Tracing substitutions in an antibody Fv against a STAS domain-containing protein

The target is a STAS domain-containing protein with this sequence: MSQHPYTIEVDQVIKTVHMAVNGVFSQEEYDSFVKDYIAKTSSIQASNFTLRVDCTQMALLGPGEVEKLKGSFARYKETGFAKIIFVISLQQTIIKMQLGRVAREAGLNNVDIVVQ

The starting Fv, with its heavy (H:) and light (L:) chains each numbered sequentially, is: VH: EVQLVQSGAEVKKPGASVKVSCKASGYNLALYSIHWVRQAPGQGLEWIGGIVPYYGLAYYRRKFQGRVTMTADTSTSTVYMELSSLRSEDTAVYYCARVAIYRKFGGGAFDYWGQGTLVTVSS VL: DVQVTQSPSSLSASVGDRVTITCRSSQSIDDENILNTLSWYLHKPGKAPQLLIYDASNRASGVPDRFSGSGSGTDFTLTISSLQPEDFATYYCLQRRGYTFTFGQGTKVEIK

Predicted starting complex, target first:
Amino acid sequence: MSQHPYTIEVDQVIKTVHMAVNGVFSQEEYDSFVKDYIAKTSSIQASNFTLRVDCTQMALLGPGEVEKLKGSFARYKETGFAKIIFVISLQQTIIKMQLGRVAREAGLNNVDIVVQ
Amino acid sequence: EVQLVQSGAEVKKPGASVKVSCKASGYNLALYSIHWVRQAPGQGLEWIGGIVPYYGLAYYRRKFQGRVTMTADTSTSTVYMELSSLRSEDTAVYYCARVAIYRKFGGGAFDYWGQGTLVTVSS
Amino acid sequence: DVQVTQSPSSLSASVGDRVTITCRSSQSIDDENILNTLSWYLHKPGKAPQLLIYDASNRASGVPDRFSGSGSGTDFTLTISSLQPEDFATYYCLQRRGYTFTFGQGTKVEIK
């Protein structure tokens, strides 16, 4: 079964941007993701919104993927969400550490990493 | 220093197209979009559209949809606005201006402007 | 679409006068879902527009204290507390809503 590399959906009722990140992005998929993210988040009053990122299907990150993650976290900070939630599975201990480190390095202060 | 430098004045006949350039420097192009605003003689300011240069994401005012195209050359940090099927009422000074993509960096306001480009459409 | 109306269309004033310009939008900036901002600009013939006020009330860098902005919802005001010779110009408000931008029609401030 092919799976879309990401989804981004704005829910104005519960004030949440729902995001899923699946696997690892090719360069083309990363460029598509950034374009879609900007298109969907630059028009909302982001300070009233939560960003919820489902990372449960995310692959382990090599150095190049970590750099792209740093870029994404910088964009999340610049967008100005009220709260950011990363959802992981219990087994994703390395990804939890990667997300935590990159969030600290990006200065992303309103972050929770939750197990589902 | 933030600078937006536009191409020189143009004189065109009705039915032609014009392409105006705006070269940006002195800031992180990834954080800002470039927009175009015009002022026809005796008229107020009018927004035409804008582009996010690195991602090709463009937005046009509905009035100009189908006649305007905005493109970017990120290697030269230059944005272009092309307006086709020109009419005499398109005679105006055309400005480029930057706006932060997100409110954090300037509240969605046009903080730096190009010097303007006079486009004259006459028979 | 958003419509933005300024009042007055023009005014005559003397140096030292207090000047008030209003801007009314057809849609409130108090939208909890859609990015909405209001800004003010000064424009003189032959020069690029200059940002004065962003986010309704914040002065841009280098803008003198005599300029102030206020308002919320649909009604906004630019005030020049003591008009100076360099302030004779046309003033515009601008509303951003989501991806779109709408200028008011302008207010020309002329010397009496």

All structures and binding effects here are computed predictions that only experiments could confirm.

The first candidate, L:G98R in CDR-L3, is predicted to diminish binding sharply. The original glycine only grazes target S42 and S43, and with arginine there the model finds no reliable bound arrangement. A long, charged side chain may be hard to accommodate so close to the target. The starting design remains the running best.

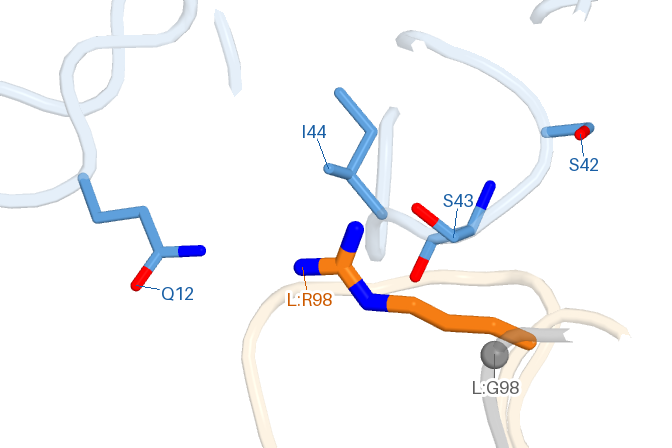
L:G98R is overlaid on the earlier pose, with the old residue in gray, the new one in orange, and target Q12, S42, S43 and I44 in blue. Dashes in these pictures mark polar contacts in a single prediction; some don't hold up in repeat predictions, and the text doesn't count them.

Pairing H:Y102T in CDR-H3 with L:E32L in CDR-L1 makes the Fv far less likely to bind, by the model. In the running best, H:Y102 rests against target E78 and T79, while L:E32 forms a salt bridge with target K15 and a backbone hydrogen bond to target N48. Threonine lacks the broad ring, and leucine cannot pair with a positive charge. Either loss could explain why the candidate has no dependable pose, and both substitutions are dropped.

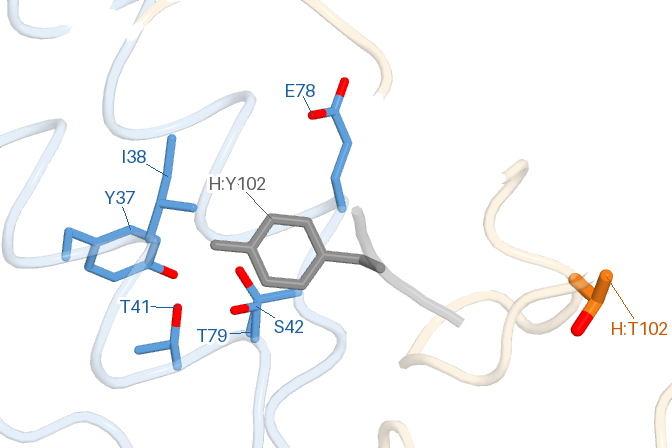
H:Y102T is superimposed on the earlier pose beside target Y37, I38, T41, S42, E78 and T79.

L:I34H, in CDR-L1, is predicted to be harmful. The isoleucine makes only glancing contact with target Q12, S43, I44 and Q45, yet the histidine version cannot be placed with confidence. Such light contacts do not explain the result, and isoleucine stays.

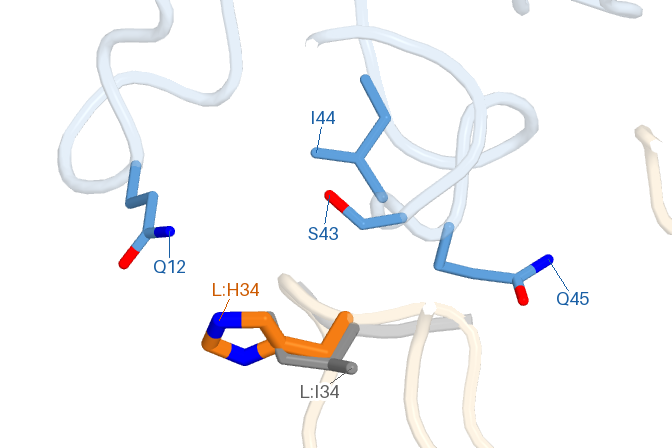
L:I34H is shown with target Q12, S43, I44 and Q45.

With H:Y102L alone, the model predicts greatly diminished binding. The tyrosine's fit against target E78 and T79 gives way to an uncertain complex. Because nothing else changes, this candidate shows that the position matters in its own right. Leucine is hydrophobic but shorter and branched, so the site probably needs something more, such as the reach or flat face of a ring. The tyrosine is retained.

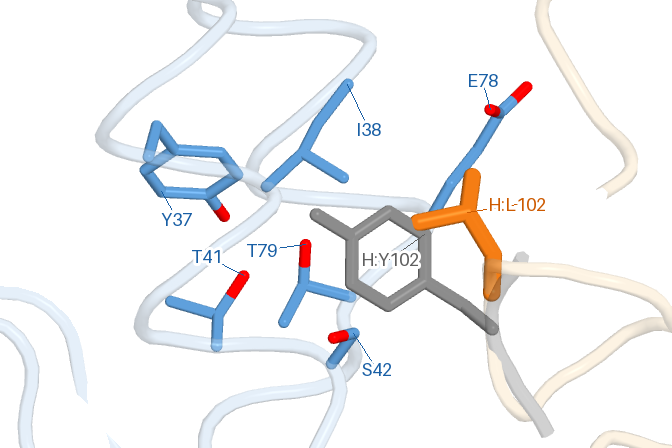
H:Y102L appears among target Y37, I38, T41, S42, E78 and T79.

The next candidate combines H:K104A in CDR-H3 with L:R96L in CDR-L3 and is predicted to be very harmful. Beforehand, H:K104 lies against target E78, and L:R96 donates a hydrogen bond to the backbone of target S42. Afterward, no convincing pose emerges. Both substitutions exchange a long, positive side chain for a nonpolar one, which plausibly suits these polar partners poorly, though their effects cannot be separated. Neither is kept.

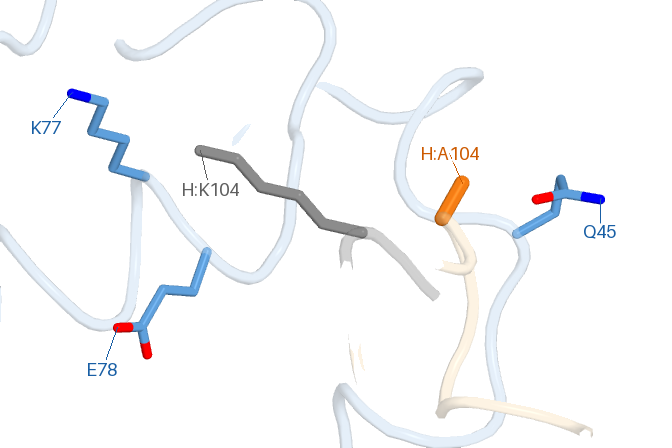
H:K104A is laid over the earlier pose, with target Q45, K77 and E78.

H:R103P, in CDR-H3, is predicted to boost binding. The arginine hydrogen-bonds to target Q45, whereas the proline has no persistent target contact, so direct contacts do not account for the gain. Proline restricts backbone motion and may hold the loop in a shape that serves its neighbors. Consistent with that idea, H:Y102 in this design also reaches target Y37, T41 and S42, with a hydrogen bond to T41. The candidate becomes the running best.

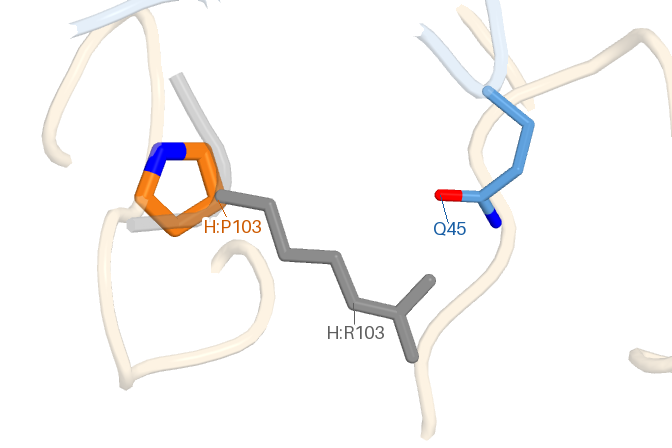
H:R103P is shown beside target Q45.

On that background, H:Y102I together with L:D31Y in CDR-L1 leaves the Fv much less likely to bind, by the model. H:Y102 has been nestled among target Y37, T41, S42, E78 and T79, while L:D31 merely brushes target Q45. The altered Fv has no well-defined position on the target. Losing the ring is a reasonable suspect, given the leucine result, but the bulky new light-chain tyrosine may contribute. Both are discarded.

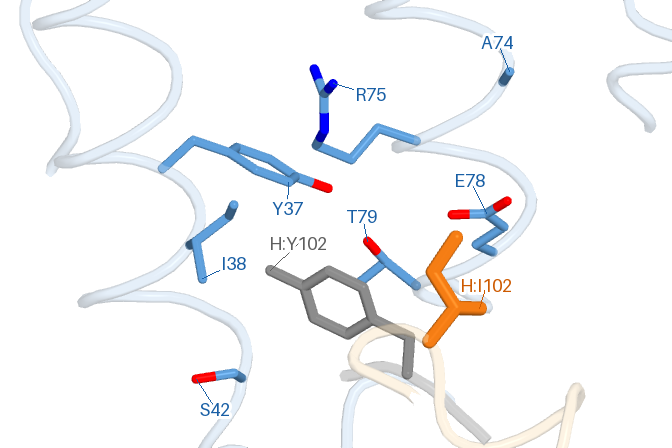
H:Y102I is overlaid on the earlier pose among target residues including Y37, I38, S42, E78 and T79.

In CDR-H2, H:L57E is predicted to diminish binding severely. The leucine sits against target K35, I38 and A39, a helical surface offering nonpolar side chains and the hydrocarbon stem of a lysine. With glutamate, the model cannot settle on a complex. The cost of burying a negative charge there probably outweighs any attraction to the lysine, and the running best keeps its leucine.

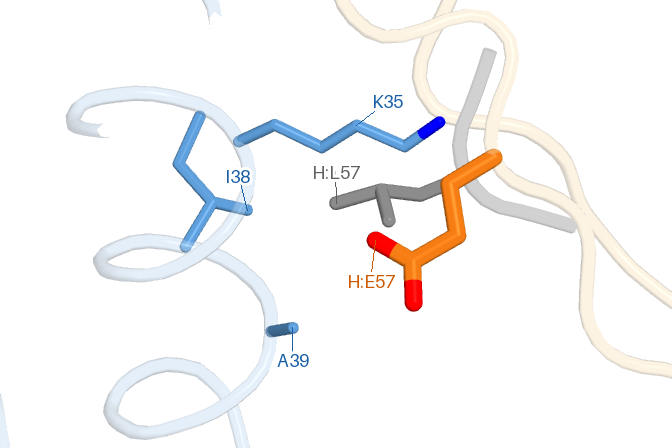
H:L57E is placed on the earlier pose next to target K35, I38 and A39.

The model rates L:I34E, in CDR-L1, as less likely to bind than the running best. Glutamate skims target S43, I44 and Q45 just as isoleucine does, but contacts shift elsewhere. H:K104 gains a hydrogen bond to the backbone of target K77, and L:N33 meets target F49. Meanwhile H:Y55 loses target K35, H:Y102 loses target Y37, and L:R96 gives up its bond to the backbone of target S42. Since histidine also fares poorly here, the isoleucine may support the loop's shape in a way that polar residues cannot. It is kept.

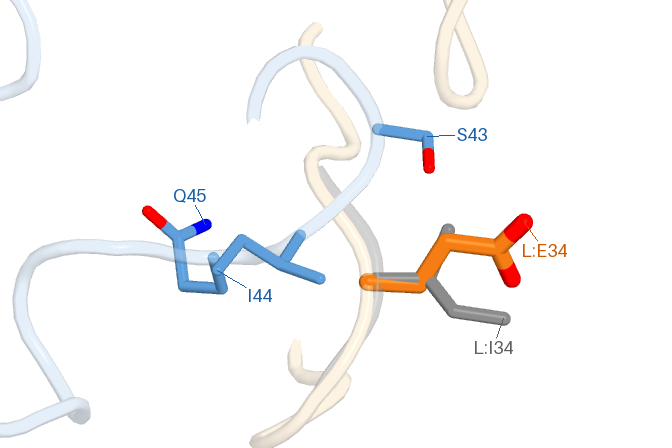
L:I34E is drawn with target S43, I44 and Q45.

Combining H:Y54Q in CDR-H2 with L:G98L in CDR-L3 is predicted to be harmful. Neither residue at H:54 engages the target steadily. The new leucine presses against target S43, which glycine hardly reaches, and L:N33 picks up target F49, but L:Y99 loses a hydrogen bond to target S42. Added contact evidently need not mean a better design. Together with L:G98R, this suggests a preference for glycine's small size or backbone freedom, although H:Y54Q could share the blame. Neither substitution goes forward.

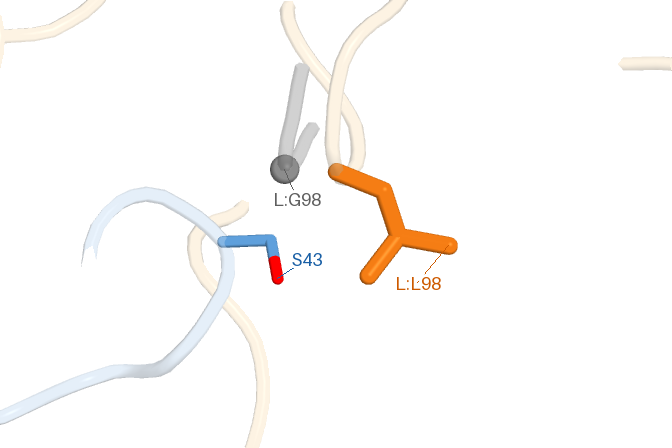
L:G98L is shown next to target S43.

The adjacent CDR-H3 substitutions H:K104R and H:F105H are together predicted to be helpful. Where the lysine leans on target E78, the arginine hydrogen-bonds to the backbone of target K77, a role suited to its long reach and donor-rich tip. At this stage, neither phenylalanine nor histidine at H:105 holds a lasting contact. Elsewhere, H:L31 now meets target E78 and H:V52 meets target I38, hinting that the heavy chain seats itself better. The credit cannot be divided, and both substitutions enter the running best.

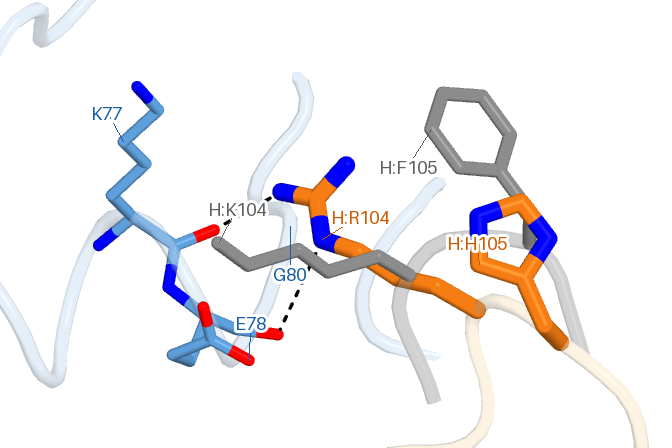
H:K104R and H:F105H appear with target K77, E78 and G80.

L:N36D, in CDR-L1, is predicted to be strongly harmful. The asparagine has only marginal contact with target Q45, which does little to explain why the aspartate version lacks a credible pose. The side chains are nearly the same size, so the added charge or lost amide donor may disturb a loop already rich in acidic residues. The running best is unchanged.

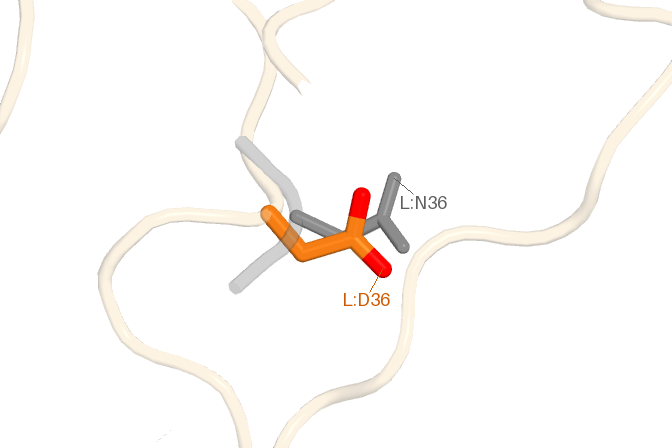
L:N36D is overlaid on the earlier pose, with no target residue near enough to draw.

With L:Y99R in CDR-L3, the Fv is more likely to bind, by the model. Arginine preserves the tyrosine's hydrogen bond to the backbone of target A39 and its contact with target S43, though it no longer packs against A39. Across the interface, H:H105 gains a hydrogen bond to target E78. The ring therefore seems dispensable here, and a flexible, positive donor may better suit the backbone oxygens near the end of a helix. This substitution joins the running best.

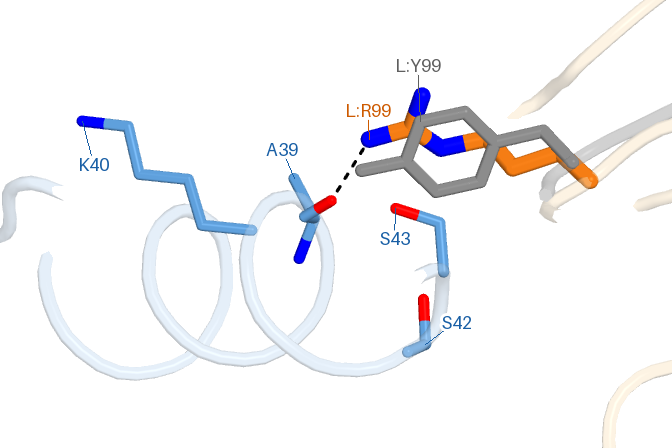
L:Y99R is shown with target A39, K40, S42 and S43.

H:Y102F in CDR-H3 plus L:L35R in CDR-L1 is predicted to be harmless, leaving binding about the same. Phenylalanine gives up the hydrogen bond to target T41 but still lies against target T41, S42, E78 and T79, and adds Y37 and I38. L:R35 keeps the leucine's backbone pairing with target S43 and its packing against S43 and I44, while adding a hydrogen bond to the backbone of target S42. Elsewhere, H:R104 gains contact with target K77 and a backbone pairing with target E78, L:N33 settles against target K15, and L:R99 loses target S43. The ring at H:102 thus appears more important than its hydroxyl, although the substitutions could be offsetting each other. Neither is adopted.

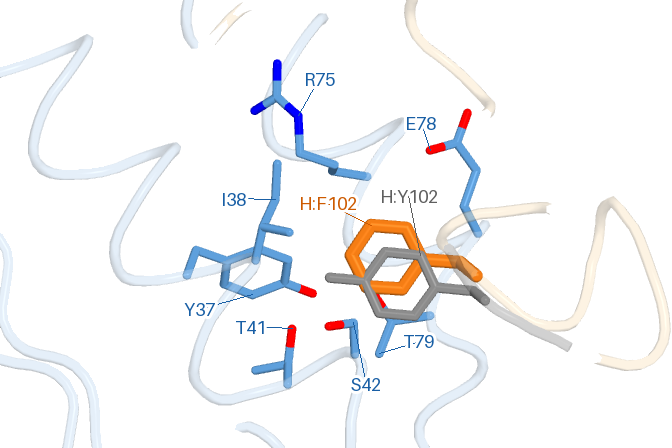
H:Y102F is drawn among target Y37, I38, T41, S42, R75, E78 and T79.

The best design overall carries H:R103P, H:K104R, H:F105H and L:Y99R. By the model, it is far more likely to bind than the starting Fv, and its interface is predicted with confidence.

Its sequence is: VH: EVQLVQSGAEVKKPGASVKVSCKASGYNLALYSIHWVRQAPGQGLEWIGGIVPYYGLAYYRRKFQGRVTMTADTSTSTVYMELSSLRSEDTAVYYCARVAIYPRHGGGAFDYWGQGTLVTVSS VL: DVQVTQSPSSLSASVGDRVTITCRSSQSIDDENILNTLSWYLHKPGKAPQLLIYDASNRASGVPDRFSGSGSGTDFTLTISSLQPEDFATYYCLQRRGRTFTFGQGTKVEIK

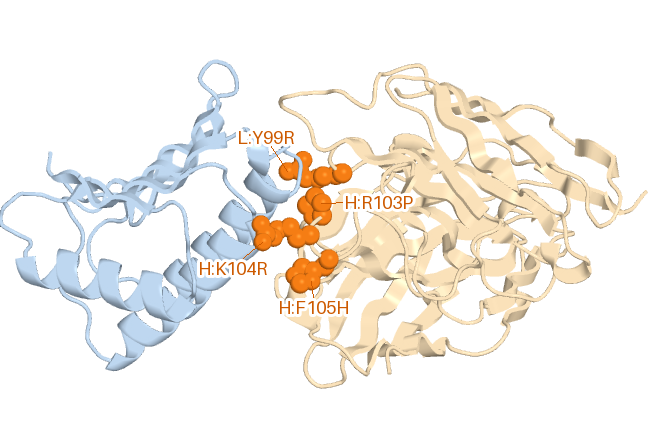
The whole final complex shows the target in pale blue and the Fv in pale orange, with side chains that differ from the start as orange spheres.

Against this target, the predictions favor an aromatic ring at H:102, set against target T41, S42, E78 and T79. They also favor hydrophobic cover over the target helix from V34 to A39, supplied by H:V52, H:Y55 and H:L57. In CDR-H3, proline is preferred at H:103, probably for its shape, along with the pair H:R104 and H:H105. In the final complex, that arginine lies against target E78 and G80, and the histidine hydrogen-bonds to E78.

On the light chain, the favored design has arginine at L:99 as a donor to the backbone of target A39. It retains the acidic L:E32 opposite target K15, and the backbone bonds from L:N33 and L:L35 to target Q45 and S43, respectively. The predictions argue against aliphatic or small residues at H:102, a negative charge at H:57, and making H:104 and L:96 nonpolar together. They also favor keeping L:I34, L:N36 and L:G98, which appear sensitive to substitution even though they scarcely meet the target.